# Editing a nanobody against peptide deformylase

This site on peptide deformylase poses a problem of mixed chemistry. Aliphatic and aromatic side chains lie beside acidic ones, across a surface built from helices, strands and loops. A binder has to cover the nonpolar groups while leaving the carboxylates with either water or a polar partner. The binder here is a 124-residue nanobody (VHH). All structures and binding effects described below are computed, and none is measured.

Target sequence: MALRPIARMGAEVLKDRAAEIGDFTDPALGTLIDDMVETMFAANGVGLAAPQIFAPYRVVVFFVPAARNNGVEVPLTVMINPEINPTGPDKHSDWEACLSVPGLTGMVPRWTHIRYSWQDIRGHRHEREATDFHARVVQHECDHLDGKLYPMQMTDLTTLSYVETLKAEAMARGEELDIDEEGEPVAAHSLGSGDGSTAVDITRGDVEADRQS

Starting nanobody: QVQLVESGGGLVQAGGSLRLSCAASGRTFKINAMGWFRQAPGKEREFVAAIKVLSGNTYYADSVKGRFTISRDNAKNTVYLQMNSLKPEDTAVYYCAAMRGGRRYDSALQYTYWGQGTQVTVSS

Predicted structure:
Amino acid sequence: MALRPIARMGAEVLKDRAAEIGDFTDPALGTLIDDMVETMFAANGVGLAAPQIFAPYRVVVFFVPAARNNGVEVPLTVMINPEINPTGPDKHSDWEACLSVPGLTGMVPRWTHIRYSWQDIRGHRHEREATDFHARVVQHECDHLDGKLYPMQMTDLTTLSYVETLKAEAMARGEELDIDEEGEPVAAHSLGSGDGSTAVDITRGDVEADRQS
Amino acid sequence: QVQLVESGGGLVQAGGSLRLSCAASGRTFKINAMGWFRQAPGKEREFVAAIKVLSGNTYYADSVKGRFTISRDNAKNTVYLQMNSLKPEDTAVYYCAAMRGGRRYDSALQYTYWGQGTQVTVSS
């Protein structure tokens, strides 16, 4: 188990389609998953895809705090060879940030309702339905497996911003952007400026040592 | 926010077996490892075994390798320690522990949540 360096936008591994896992008996798979979880927590993230640590495989780890999912947590999950299908026609734009695009955020349209499936460490297939933030996290992380970063999915590039600047503008409107030490987003909307939406860094988690992305 | 409840301790003859259980409840969504530690009187708490939640990888102290087996039932959110070929030196209070986001499975300092402990006594 080890912390892995996080690939930044521009790295070739982030531009390629990641390879499927075919051999679920290889002990390297368990090592990869453990390293991904360790790296994600150290970087204070809620999700991580294997290409982000220079491992070109279709593996994602993530969790969803109850605070971002109407009081219902999604447990720490490893998704191997995931597939996503939208289950309704609606998209909603909201702020995203990425450990591979440090310091920036932007508004990204995502399907609001999805069904997703994946294989566990033993190769058994599972399925979940997800909405809103849960669906957003899954779509964001799985895009890494297809060589896509969130700026490539944006339709309004005027929203691409430095997080520090956006926080300063939100403060001027009486809003606060933060993530608590347990990795749950603080509800920035509780400050209520009435001027517009607030940026939320969905890749930040709780405070842990030695982290970037 | 996470409660750990151990059971299964007791008195057993040397060479015998026991199975410890640890049920986890509460906000378990960030638990990435669970483990067992033990403490004999006058000694520091020592690592016994750990399991990584997602990979299922297991780790053991050298003193218990081949005799003890850690396993996990995800549906019940429960971790087990099967202890075979018990020796008098295995006598201790056994503690279940859960790791929230750490990485050193054999370091007690990396474990956030702890059970109350269960006594295991191995007689000659």

Residues are numbered sequentially along each chain, without an antibody numbering scheme. Each variant is built on the best design so far, called the working design, and compared with it.

## G56L

Binder Gly56, in CDR2, has no stable contact with the target. Here leucine is examined in its place, and predicted binding is enhanced. Leu56 rests against target Ile121, so the gain probably comes from burying nonpolar surface that glycine cannot reach. G56L enters the working design.

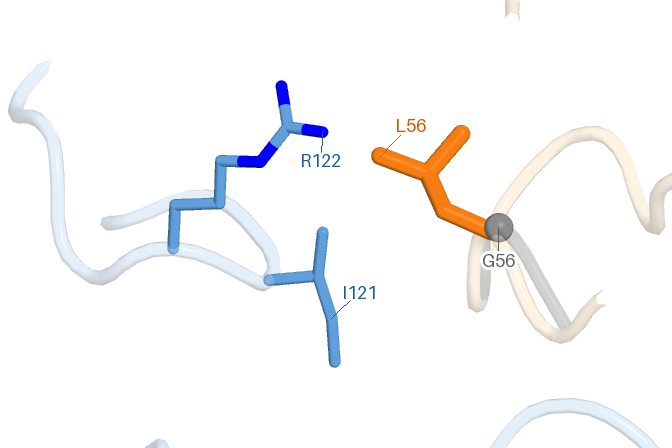
G56L beside target Ile121 and Arg122, with the old side chain in gray, the new one in orange and target residues in blue. Dashes in these pictures mark polar contacts in a single prediction; the text follows the consensus of the predictions, so the two can differ.

## F29K

Lysine replaces binder Phe29 in CDR1, which lies against target Phe63 and Glu73 and shares a backbone hydrogen bond with Leu76. Per the model, binding moves downward. Lys29 touches target Phe63, Pro65 and Glu73, and both it and binder Thr28 form backbone hydrogen bonds to Glu73, but the bond to Leu76 is gone. A flexible, charged chain is likely a poor substitute for a ring on this patch. Phe29 stays.

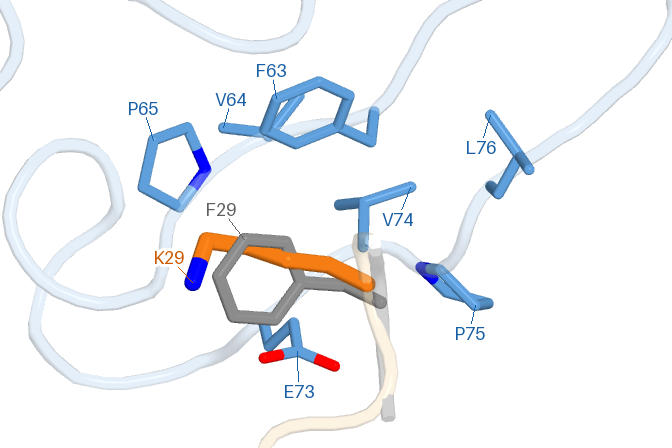
F29K among target residues including Phe63, Pro65, Glu73 and Leu76.

## K30R/N57R

Two binder residues become arginine: Lys30 in CDR1, which leans on target Phe41 and Phe63, and Asn57 in CDR2, which hydrogen-bonds to target Asp34. In the modelled complex, the pair is an affinity-reducing change. Arg30 keeps both aromatic neighbors, while Arg57 touches target Gly30, hydrogen-bonds to Thr31 and forms a salt bridge with Asp34. These richer contacts do not explain the loss, and neither edit can be blamed alone. Both are dropped.

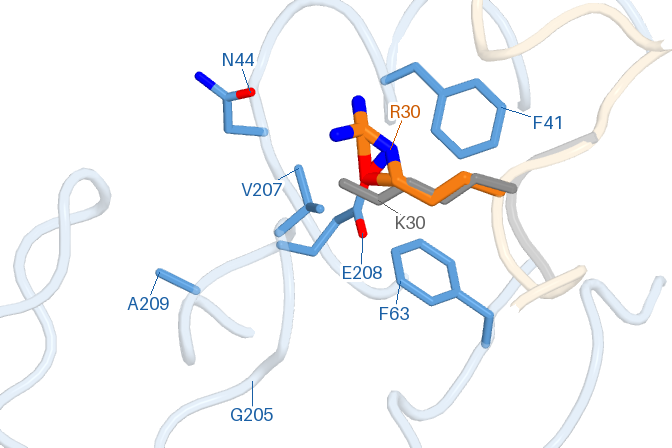
The K30R edit, with target residues including Phe41, Phe63 and Glu208.

## K52L

Binder Lys52, in CDR2, sits against target Met1 and Asp34. With leucine in its place, predicted binding is essentially unaffected. Leu52 keeps the same partners, and binder Leu54 picks up target Val37. The positive charge therefore seems dispensable, despite the nearby carboxylate. The working design is unchanged.

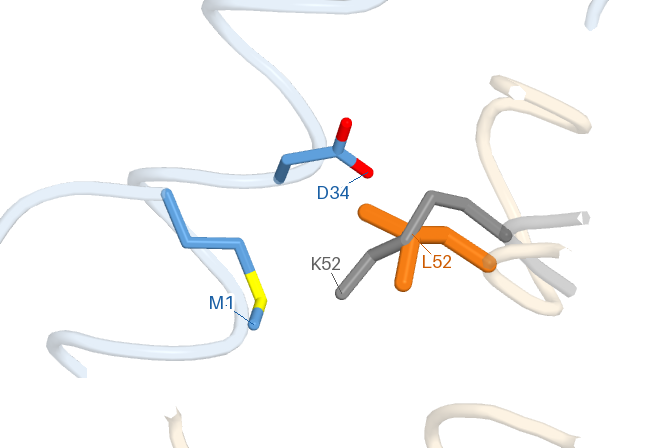
K52L next to target Met1 and Asp34.

## L54A

Alanine replaces binder Leu54, a CDR2 residue nestled among target Ile33, Leu76, Thr77 and Val78. Computed binding moves sharply downward. The nanobody can no longer be placed reliably on the target, so there are no new contacts to interpret. A methyl group probably leaves this nonpolar hollow between helix and strand underfilled. Leu54 is retained.

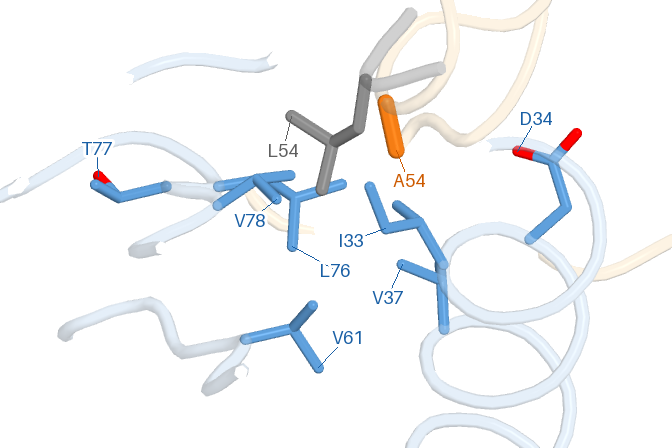
L54A with surrounding target residues, including Ile33, Val37, Leu76 and Val78.

## F29Y/K52M

Binder Phe29, which touches target Phe63 and Glu73 and bonds to the Leu76 backbone, becomes tyrosine. Binder Lys52, against target Met1 and Asp34, becomes methionine. Together they are predicted to be an affinity-enhancing change.

The nanobody shifts on the target. Tyr29 keeps the earlier contacts and also touches target Pro65, while Met52 has the same neighbors as lysine did. Better packing at either position could be responsible, and this variant cannot separate them. Both edits are carried forward.

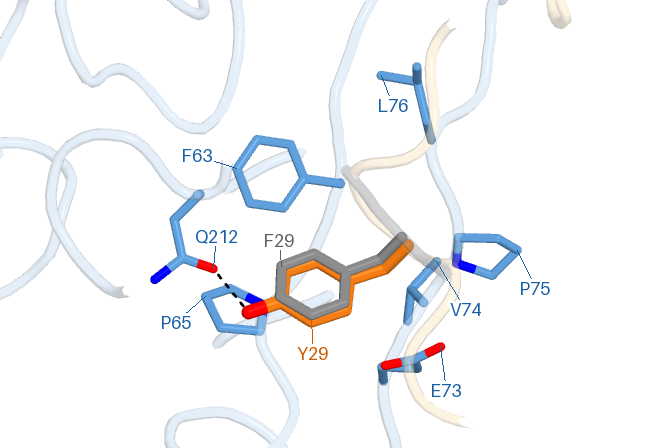
The F29Y edit, with target residues including Phe63, Pro65, Glu73 and Leu76.

## Y29F

Binder Tyr29 covers target Phe63, Pro65 and Glu73 and holds the backbone bond to Leu76. Here a return to phenylalanine is examined, and modelled binding is about the same. Phe29 preserves all these contacts and adds target Pro75. The hydroxyl appears to matter little, which points to Met52 as the likelier source of the preceding gain. Since leucine at 52 brings no such gain, methionine's unbranched shape may count for more than the loss of charge. The working design keeps Tyr29.

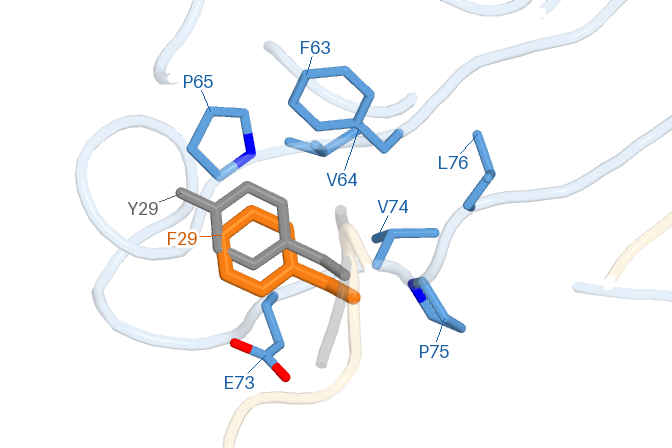
Y29F beside target Phe63 to Pro65 and Glu73 to Leu76.

## L54F

Phenylalanine replaces binder Leu54, which in the current model is enclosed by target Ile33, Val37, Val61, Leu76, Thr77 and Val78. Predicted binding falls steeply, and no trustworthy arrangement of the complex emerges. The rigid ring is probably too bulky for the hollow. Taken with L54A, this suggests that the position needs a particular size as well as nonpolar character. The edit is discarded.

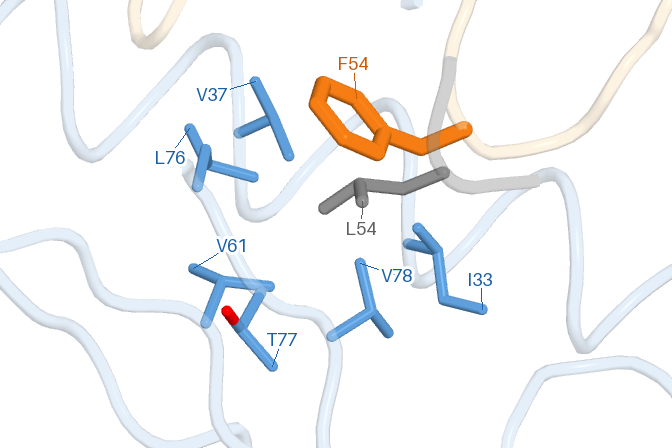
L54F amid target Ile33, Val37, Val61 and Leu76 to Val78.

## R27N

Binder Arg27, in CDR1, only grazes target Ala66, Ala67 and Glu73. Its replacement by asparagine is computed to be an affinity-neutral change. Asn27 retains just a faint contact with Glu73. With the arginine so loosely engaged in this design, there is presumably little to lose. Arg27 remains.

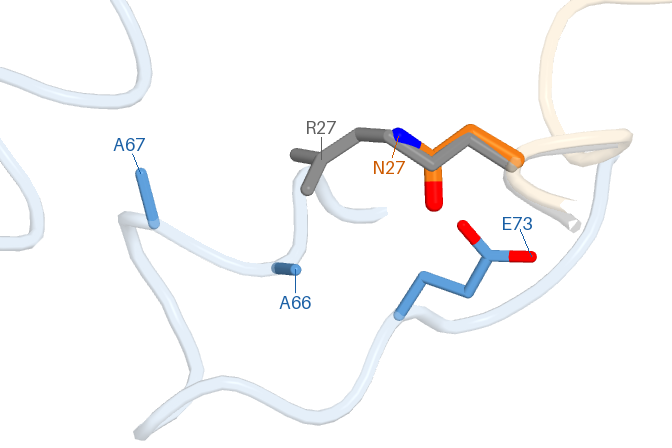
R27N near target Ala66, Ala67 and Glu73.

## R100V

Binder Arg100, in CDR3, brushes target Glu208 and Gln212. Valine is examined here, and it enhances predicted binding. Val100 has no lasting contact with the target, but CDR1 gains some: binder Arg27 forms a salt bridge with target Glu73, and binder Tyr29 reaches target Val64. The effect looks indirect, perhaps a change in CDR3 that lets CDR1 seat more closely. R100V joins the working design.

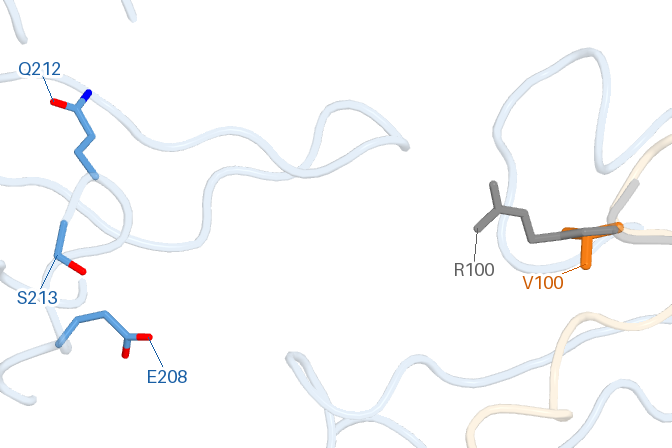
R100V with target Glu208, Gln212 and Ser213.

## Y105G

Glycine replaces binder Tyr105 in CDR3, which touches target Met1 in the starting design but has no regular partner in the working design. Per the model, binding moves neither up nor down. Gly105 is likewise unengaged, and binder Met52 loses its contact with target Met1. Neither the ring nor that contact seems to contribute much. The edit is not adopted.

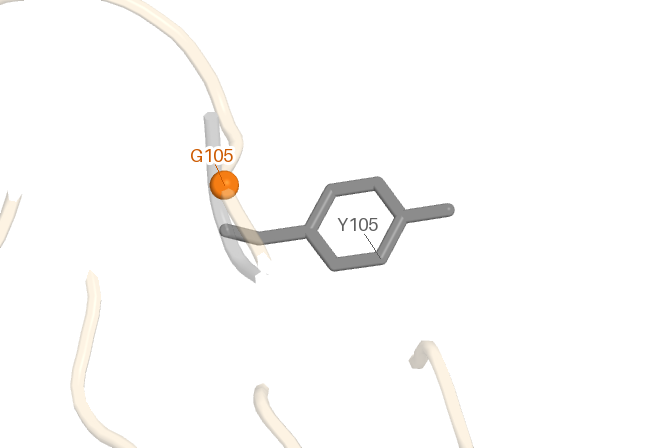
Y105G, with no target residue near enough to be drawn.

## V53W

Binder Val53 lies between two contacting residues of CDR2 but does not itself engage the target. Changing it to tryptophan is affinity-neutral in the prediction. Trp53 finds no steady partner either, probably because this side chain points away from the interface. Val53 stays.

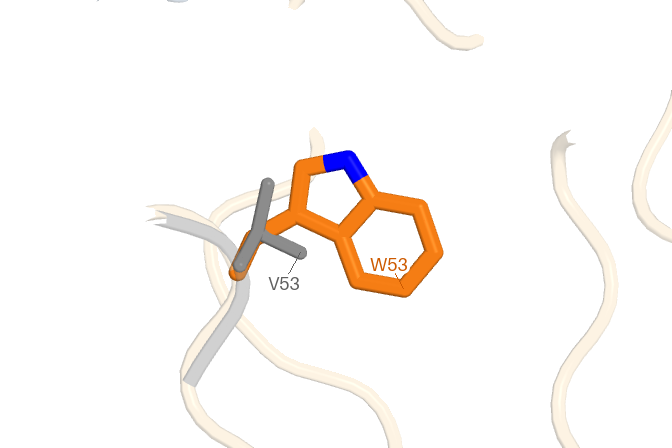
V53W, with no target residue in drawing range.

## Y105G/Q110E

Binder Tyr105 and Gln110, both in CDR3 and both without persistent target contacts, become glycine and glutamate. Predicted binding is largely unaffected by the pair. Neither new residue engages the target, which would explain why the lost ring and the added negative charge matter so little. Neither edit is carried forward.

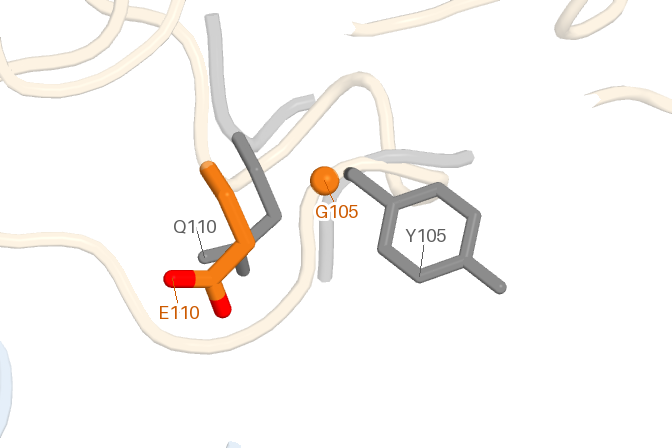
Y105G/Q110E, with no target residue close enough to show.

## L54V

Valine replaces binder Leu54, which contacts target Ile33, Leu76, Thr77 and Val78. Modelled binding moves downward. Val54 still touches the last three but no longer reaches Ile33. In CDR1, binder Arg27 loses its salt bridge to target Glu73, and binder Tyr29 loses target Val64 and Pro75. Valine, one carbon smaller than leucine, probably fills the hollow only partly, which fits a milder loss than with alanine. Leu54 is kept.

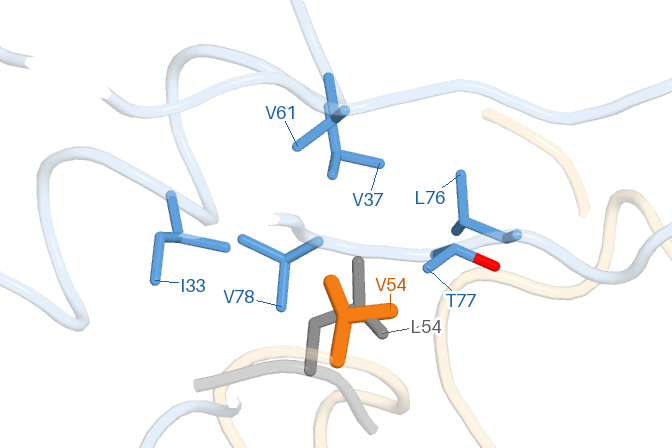
L54V among target Ile33, Val37, Val61 and Leu76 to Val78.

## G101L

Binder Gly101, in CDR3, makes glancing contact with target Phe41. Leucine at this position is predicted to be a strongly affinity-reducing change. Leu101 does settle against Phe41, but binder Lys30 loses its hold on that ring, and binder Tyr29 loses target Val64. The new side chain may crowd CDR1 aside, or CDR3 may need a backbone shape that favors glycine. The edit is dropped.

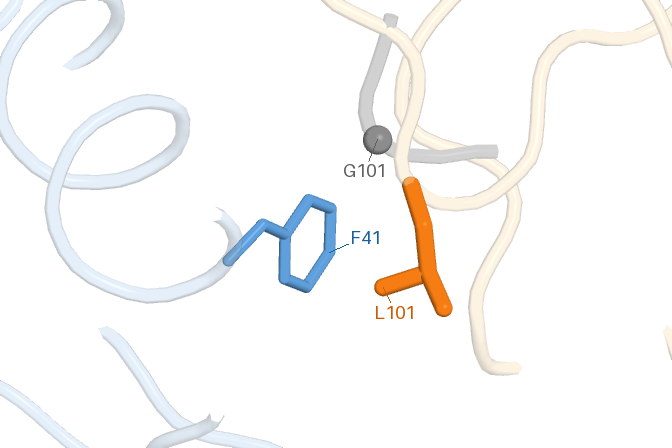
G101L beside target Phe41.

## Final design: F29Y/K52M/G56L/R100V

The best design overall carries F29Y, K52M, G56L and R100V. Its predicted binding is far better than that of the starting nanobody, and its interface is modelled with confidence.

Final sequence: QVQLVESGGGLVQAGGSLRLSCAASGRTYKINAMGWFRQAPGKEREFVAAIMVLSLNTYYADSVKGRFTISRDNAKNTVYLQMNSLKPEDTAVYYCAAMVGGRRYDSALQYTYWGQGTQVTVSS

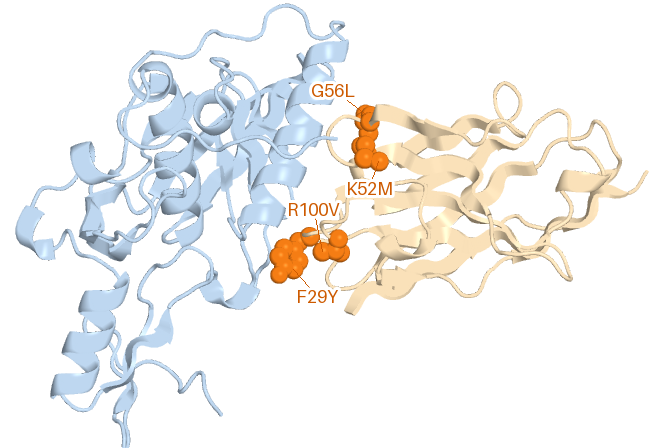
The whole final complex, with the target in pale blue, the binder in pale orange and side chains that differ from the start as orange spheres.

## What this target wants from a binder

The predictions favor an interface carried mainly by CDR1 and CDR2. Binder position 54 calls for leucine in the hollow lined by target Ile33 and Leu76 to Val78: valine fares worse, and alanine and phenylalanine far worse. Binder position 29 favors an aromatic ring, either tyrosine or phenylalanine, over target Phe63 and Pro65, with its backbone bonded to Leu76. Leucine at binder position 56 extends the nonpolar contact to target Ile121, and methionine appears to be the best of the residues tried at 52.

Around these, binder Lys30 and Asn32 lie against target Phe41, and binder Ser55 and Asn57 hydrogen-bond to target Asp34. Binder Arg27 and Arg103 form salt bridges with target Glu73 and Glu38, respectively. The separate value of these contacts is not established.

In CDR3, the predictions favor valine over arginine at 100 and glycine over leucine at 101, apparently through their effects on CDR1. The edits tried at 53, 105 and 110 make little difference. The changes to avoid are resizing Leu54, placing lysine at 29, introducing arginine at 30 and 57 together, and adding bulk at 101, where a new contact comes at the expense of existing ones.